The binder covers a patch of TsaE, a bacterial tRNA threonylcarbamoyladenosine biosynthesis protein, where a helix bearing leucines and glutamates lies beside two loops and a short stretch of strand.

Target sequence: MSTDKTLQLSSASFEETEKLGEAIGRQLKGGEVIELTSDLGGGKTTFVRGLARGMGSSDKVASPTFTVSKQYTAGDLRLVHYDFYRLHDPGLLQYELAEFIDDSKIITVVEWADIVHDVLPANRFTLSIKSTGDTSRQITAHVPTSLAYLLSEVS

The starting design is a three-helix minibinder of 87 residues: SREKRRAALSLWHTALDSFADVADDEEAAEFTDRVNIAYQENHNNLDKFVSEVLGIFEEFVAKHPDNPKAQEYRKKAREAYDRFKAQ

The two are predicted to dock like this:
């Protein structure tokens, strides 16, 4: 019996969005898959900056829209952040993504994932960010029961 | 092979990272588009894919001869290419 939880939150600022990411990042154990959706400029990179900091990374976080991916190290864990916006065919990346998803020391974050949908596990955390103002956002999290611990520090 | 594919992708990722870290937005977009076209057209022919990416990347590095990050990326790219050839 798998029931997804849906949590809706408001964020008034980029700082609040980053703090949400940080709270979730502290709970990451390795092996999690996170799907991010939003409008363009919706705060996805701000959220990922929080994730990386919550994991304990001191790496500088930047958008992977042009580079397709970025990686951040936090101790024995690695955060791999994909953005497929600029690609229409995943090609060889689908095999790389599948290997990373199966790696218990990697957290995989994907944006614009339609072209790799078949690679993504059903057991994934989905987070949607919608702009409601210049720096304000409505954030919706869909989380399987098995991943509910990711929200344990989120109020 | 898996190892050959991994090495080819490592080279491609290294090139993309170098463009983003070393170049301004306009140059980064140009070179990114060029290697992504090579990827989209040749991912079923790894030797051609790698050859095109390496050529585009060496052109890029030559435009940034005094940039220490570009030289770090060139070292990483050489390592990935060596792994590719060893397969």
């Amino acid at each position: 019996m798998s029931t997804d939880k849906t949590l809706q939150l408001s964020s008034a600022s980029f700082e609040e969005t980053e703090k949400l990411g940080e709270a979730i990042g502290r709970q990451l154990k390795g092996g999690e898959v996170i799907e991010l959706t939003s409008d363009l400029g919706g705060g996805k990179t701000t959220f990922v900056r929080g994730l990386a900091r919550g994991m304990g990374s001191s790496d500088k976080v930047a958008s992977p829209t042009f580079t397709v991916s970025k990686q951040y190290t936090a101790g024995d864990l690695r955060l791999v952040h994909y953005d497929f916006y600029r690609l229409h065919d995943p090609g060889l990346l689908q095999y790389e993504l599948a290997e990373f998803i199966d790696d218990s020391k990697i957290i995989t974050v994907v944006e614009w994932a339609d072209i790799v949908h078949d690679v993504l596990p059903a057991n994934r955390f989905t987070l949607s960010i919608k702009s409601t103002g210049d720096t304000s956002r409505q954030i919706t999290a869909h989380v399987p029961t098995s991943l509910a611990y990711l929200l344990s520090e989120v109020s | 092979s898996r190892e050959k594919r991994r090495a080819a992708l490592s080279l491609w990722h290294t090139a993309l990272d170098s463009f983003a870290d070393v170049a301004d937005d306009e140059e980064a977009a140009e070179f990114t588009d060029r290697v992504n076209i090579a990827y989209q057209e040749n991912h079923n022919n790894l030797d051609k894919f790698v050859s095109e990416v390496l050529g585009i990347f060496e052109e890029f590095v030559a435009k940034h001869p005094d940039n220490p990050k570009a030289q770090e990326y060139r070292k990483k790219a050489r390592e990935a290419y060596d792994r590719f050839k060893a397969q």

All structures and binding outcomes here come from computation, not measurement. Each candidate is built on the current lead, initially the starting design, and compared with it. Swaps always refer to binder residues.

## Candidate 1: R6W and A20N

Swapping R6W and A20N in helix 1 leaves predicted binding about the same. R6 forms a salt bridge with target E99, whereas tryptophan hydrogen-bonds to E99 and rests against it, E96 and F100. N20 leans on target T67, which alanine only grazes. Elsewhere, binder R5 loses its salt bridge to E99 and H13 its hydrogen bond to target S69, perhaps offsetting the added contact. Neither swap is kept.

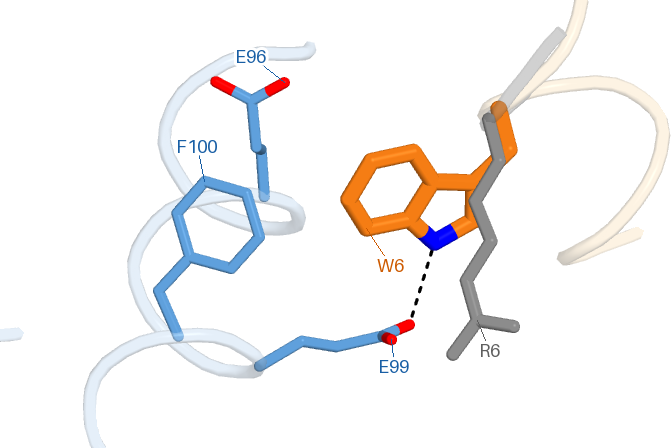
R6W beside target E96, E99 and F100, with the old side chain gray, the new one orange and target residues blue. Each close-up shows one of several predicted models, with close polar atoms joined by dashes; some don't hold up in repeat predictions, and the text doesn't count them.

## Candidate 2: Q40D

Q40D, in helix 2, is predicted to bind worse. The glutamine lies against target H88 and hydrogen-bonds to it and to the D89 backbone. The variant cannot be placed reliably, but aspartate is shorter, has no amide to donate hydrogen bonds, and may be repelled by D89. Q40 stays.

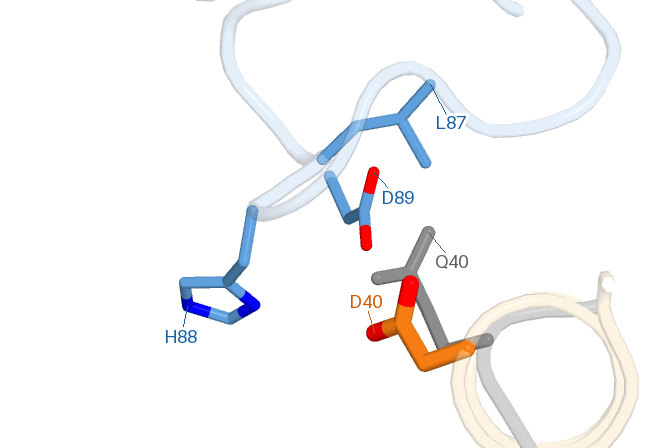
Q40D with target L87, H88 and D89.

## Candidate 3: Y39K

The helix 2 swap Y39K brings a large predicted loss. Tyrosine covers target P90, G91 and L92 and hydrogen-bonds to the backbone of P90, L92 and L93. No dependable binding geometry emerges with lysine. Its positive charge may suit this spot poorly, since backbone NH groups at the start of a helix favor acceptors. The lead is unchanged.

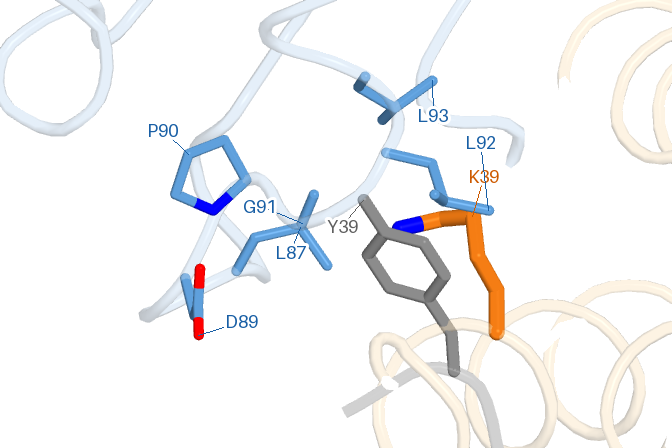
Y39K near target L87 and D89 through L93.

## Candidate 4: L9M and L16I

Together, L9M and L16I give a predicted loss. Both lie in helix 1, L9 against target L92 and E96, and L16 against T67 and V68. The swaps preserve hydrophobicity but alter shape, which may spoil the fit. The new contacts are uncertain and the two effects cannot be separated. Both leucines remain.

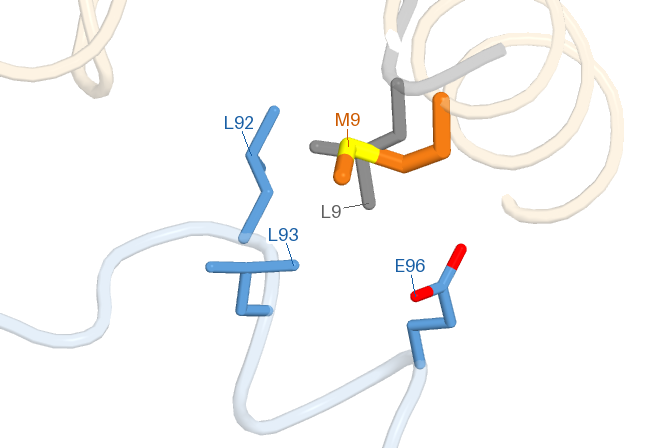
L9M with target L92, L93 and E96.

## Candidate 5: R6K and Y39E

With R6K and Y39E, predicted binding is essentially unchanged. Lysine hardly reaches target E99, so the arginine's salt bridge goes. Glutamate keeps only the L92 part of tyrosine's footprint, touching that residue and hydrogen-bonding to its backbone, while binder W12 loses target V68. The aromatic ring at 39 thus seems dispensable, and an acid may suit the nearby backbone better than lysine does. The pair is not adopted.

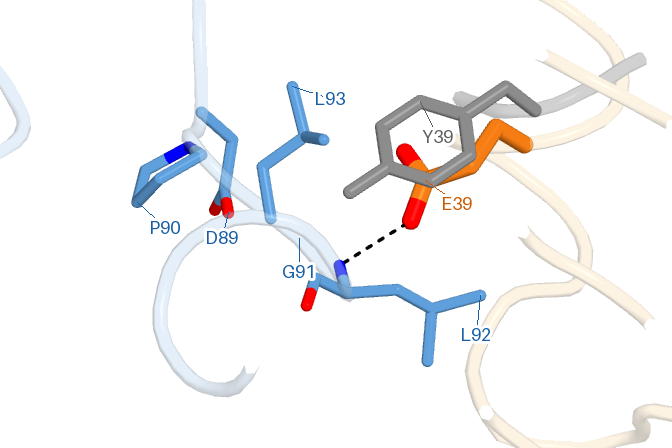
Y39E beside target D89 through L93.

## Candidate 6: R5N and H13F

The candidate carrying R5N and H13F is predicted to bind worse. In helix 1, R5 lies along target L92 and Y95 and forms a salt bridge with E99, while H13 hydrogen-bonds to S69 and E96. The variant's placement is unclear, but asparagine lacks arginine's reach and charge, and phenylalanine cannot make histidine's hydrogen bonds. Either could be responsible, and both are dropped.

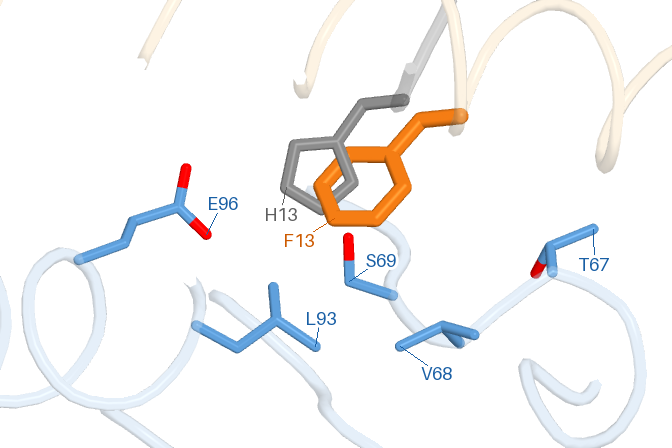
H13F with target T67, V68, S69, L93 and E96.

## Candidate 7: T32S

T32S, in helix 2, yields a predicted gain. Threonine sits against target F66, which serine merely brushes. Binder A29 now meets F66, while L16 loses its contact with V68. Removing a methyl group may let the F66 ring settle differently against the helix, though the contacts alone do not make the gain obvious. This becomes the current lead.

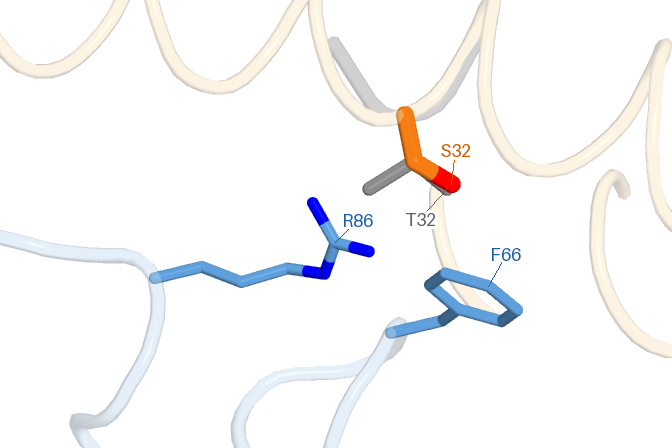
T32S beside target F66 and R86.

## Candidate 8: L16F

L16F is predicted to bind far worse. Leucine and phenylalanine both rest on target T67, so the contacts do not explain the drop. The rigid ring may be too bulky for the space beside this loop. L16 is retained.

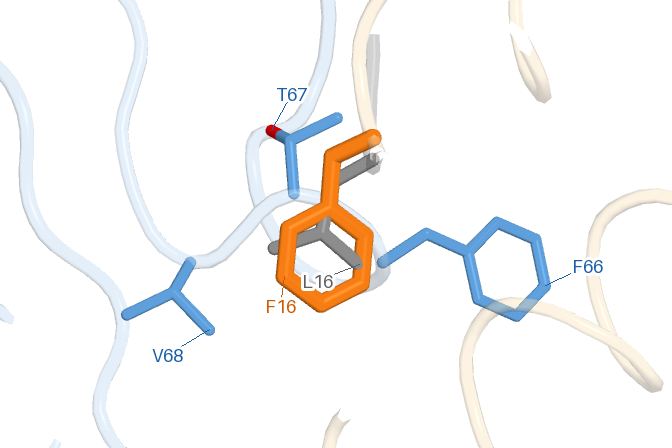
L16F with target F66, T67 and V68.

## Candidate 9: W12Y

Making W12Y in helix 1 produces a predicted gain. Tryptophan spans target V68 and L93, while tyrosine contacts only L93. Binder L9 now reaches L93 too, and L16 regains V68, suggesting that the smaller ring lets its neighbors close in. The current lead now carries T32S and W12Y.

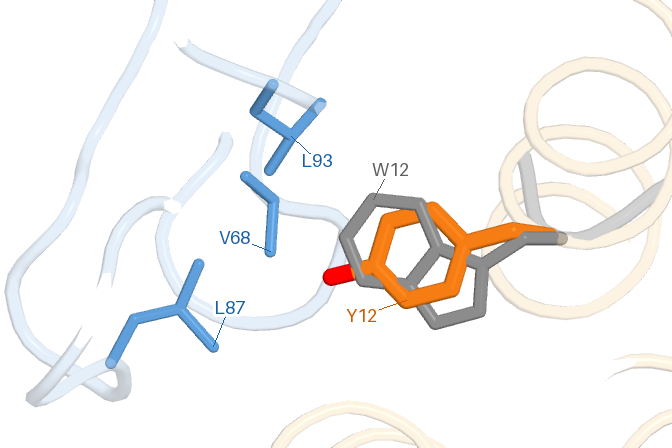
W12Y among target V68, L87 and L93.

## Candidate 10: R6V and L9F

Combining R6V and L9F causes a large predicted loss. The lead's R6 pairs with target E99, and L9 nestles among L92, L93 and E96. The modelled arrangement is too uncertain to read. Valine cannot form the salt bridge and phenylalanine may crowd the target helix, but neither swap is isolated here. Neither carries forward.

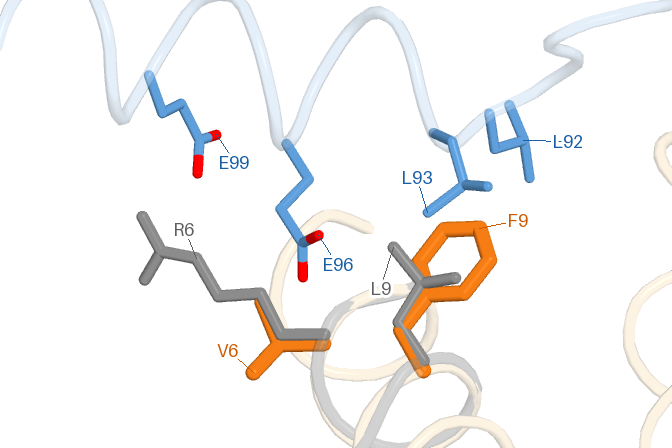
L9F and R6V with target L92, L93, E96 and E99.

## Candidate 11: L9D

L9D is predicted to bind much worse. No trustworthy complex is obtained, but the swap would put a negative charge where leucine meets target L92, L93 and E96. Burying an acid between leucines and beside a glutamate is likely to be costly. The lead stands.

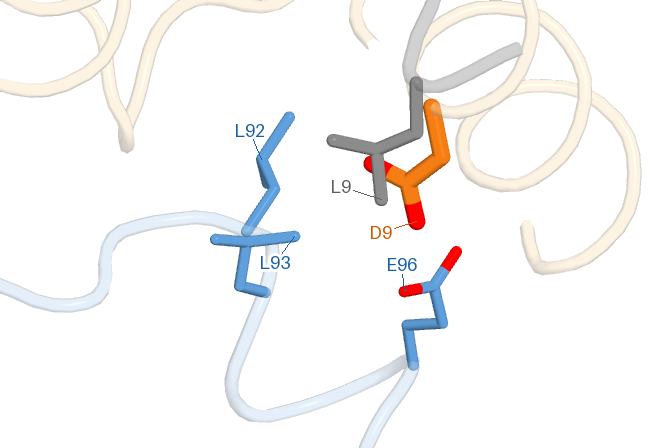
L9D facing target L92, L93 and E96.

## Candidate 12: L16I

On its own, L16I gives a large predicted loss. Leucine touches target T67 and V68, whereas isoleucine, branching closer to the backbone, keeps only T67. Since phenylalanine also fares badly, the site appears to need leucine's shape as well as its hydrophobicity. The swap is discarded.

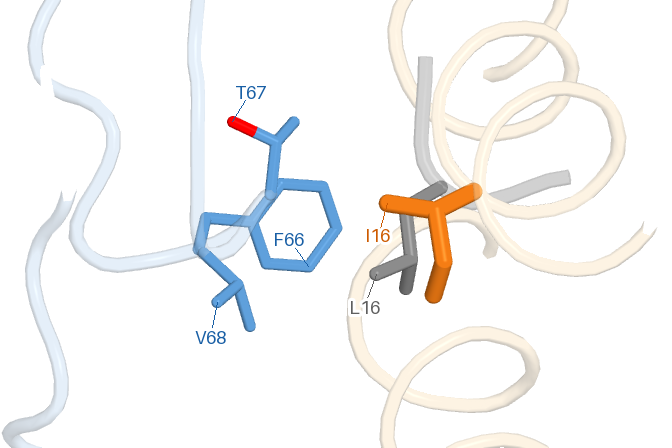
L16I beside target F66, T67 and V68.

## Candidate 13: L9P

For L9P, the result is a large predicted loss. Its position on the target is unresolved. Proline probably cannot replace leucine's contacts with target L92, L93 and E96, and its missing backbone NH may disrupt helix 1. L9 stays.

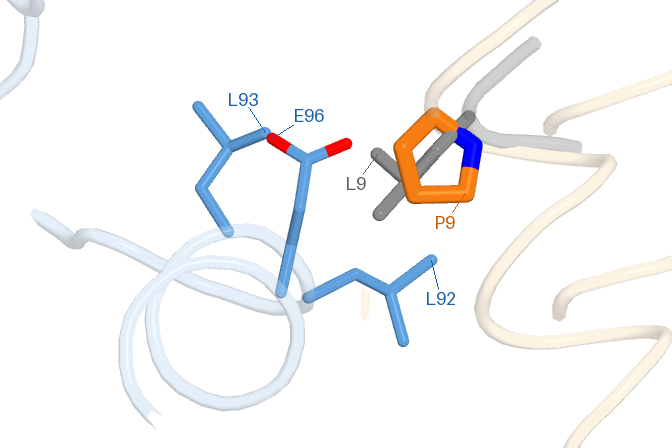
L9P with target L92, L93 and E96.

## Candidate 14: L9F and D25L

The pair L9F and D25L is predicted to bind far worse. F9 keeps target L92 and L93 but loses E96. In helix 2, L25 rests against F66, which aspartate scarcely meets. Binder H43 gains a hydrogen bond to D89, but R5 and Y39 lose contact with L92, and H13 no longer lies against E96. The ring may be prying the interface apart, consistent with the other L9F candidate, although D25L could contribute. Both are set aside.

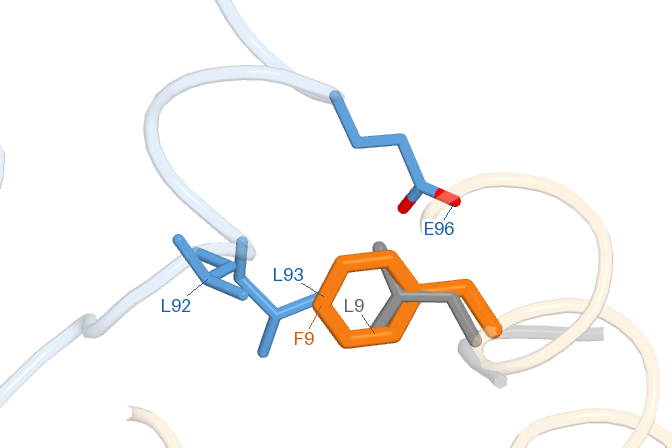
L9F against target L92, L93 and E96.

## Candidate 15: Q40F

Q40F leads to a large predicted loss. In the current lead, glutamine contacts target L87 and D89 and hydrogen-bonds to the backbone of H88 and D89. Phenylalanine only skims H88 and D89 and cannot make those bonds. Taken with Q40D, this suggests the loop favors a long, neutral, polar side chain. Q40 remains.

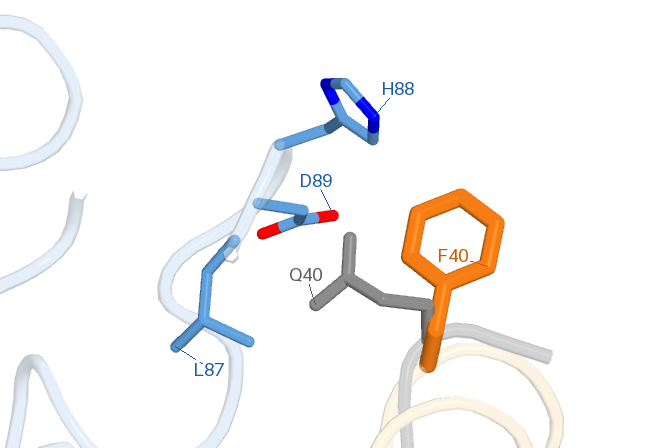
Q40F beside target L87, H88 and D89.

## Candidate 16: A20S and Y39L

With A20S and Y39L, the design is predicted to bind better. Serine, like alanine, stays at the fringe of target T67, and also grazes K70. Leucine gives up tyrosine's backbone hydrogen bonds and its contacts with L87 and P90 through L92, keeping just L93. Binder R2 now lies against E99, while L9 loses L93. The smaller footprint does not explain the gain, and neither swap can be credited alone. Both join the current lead.

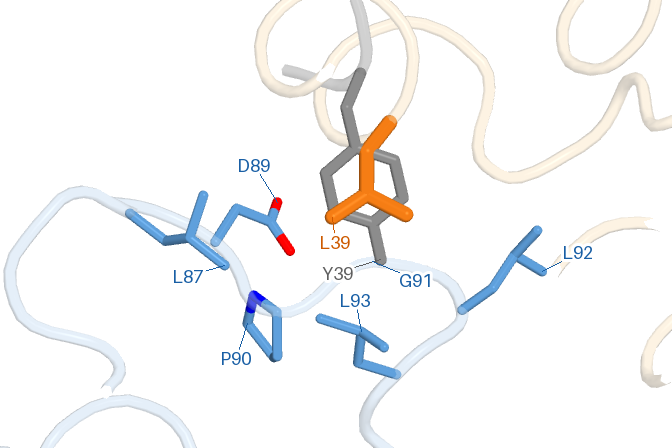
Y39L near target L87 and D89 through L93.

## Candidate 17: N36Q

N36Q, in helix 2, results in a large predicted loss. Both amides contact target L87, and glutamine adds a hydrogen bond to the F66 backbone. However, binder Q40 no longer rests against D89, so the longer side chain may disturb the fit along that loop. N36 is kept.

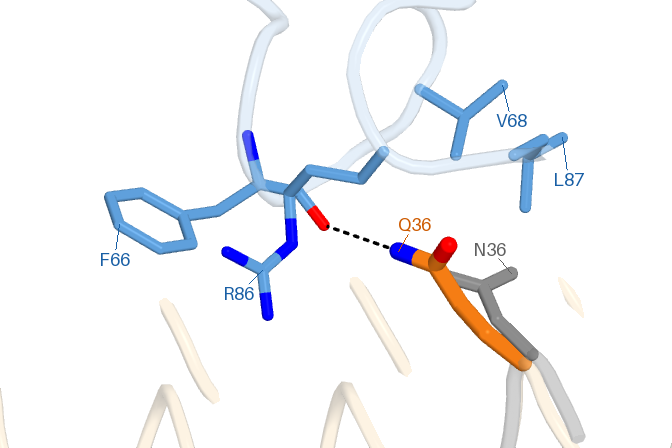
N36Q with target F66, V68, R86 and L87.

## The final design

Candidate 16 is the best overall, carrying W12Y, A20S, T32S and Y39L. It is predicted to bind far better than the starting design, with a confidently modelled interface.

Final sequence: SREKRRAALSLYHTALDSFSDVADDEEAAEFSDRVNIALQENHNNLDKFVSEVLGIFEEFVAKHPDNPKAQEYRKKAREAYDRFKAQ

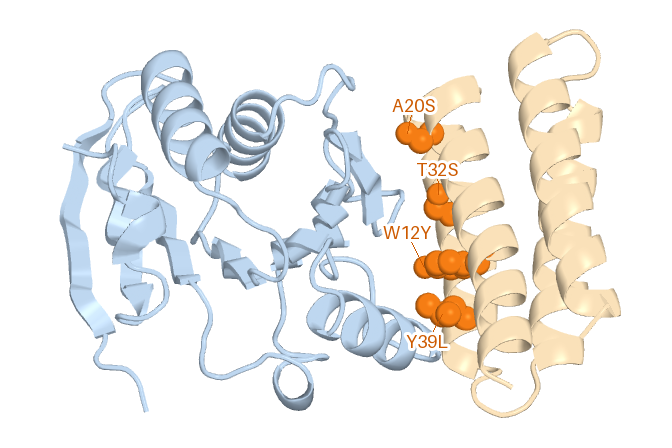
The final complex, with the target pale blue, the binder pale orange and side chains that differ from the start as orange spheres.

## What the target wants

The predictions favor closely fitted hydrophobic side chains around target L92, L93, T67 and V68. Leucine is preferred at binder positions 9 and 16, and tyrosine over tryptophan at 12. Binder L39 covers L93, while L46 and F49 meet L92. Near target F66, serine is favored over threonine at 32, with A29 making the contact.

Polar residues surround this core. Binder Q40 hydrogen-bonds to the backbone of target H88 and D89, N36 sits against L87, and H13 bonds to S69 and E96. Salt bridges link binder R5 and R6 to target E99, and binder D33 to R86, although R6 appears replaceable in some combinations.

The predictions disfavor aspartate, proline and probably phenylalanine at 9, phenylalanine or isoleucine at 16, glutamine at 36, lysine at 39, and aspartate or phenylalanine at 40. Fit seems to matter more than added bulk or an extra hydrogen bond.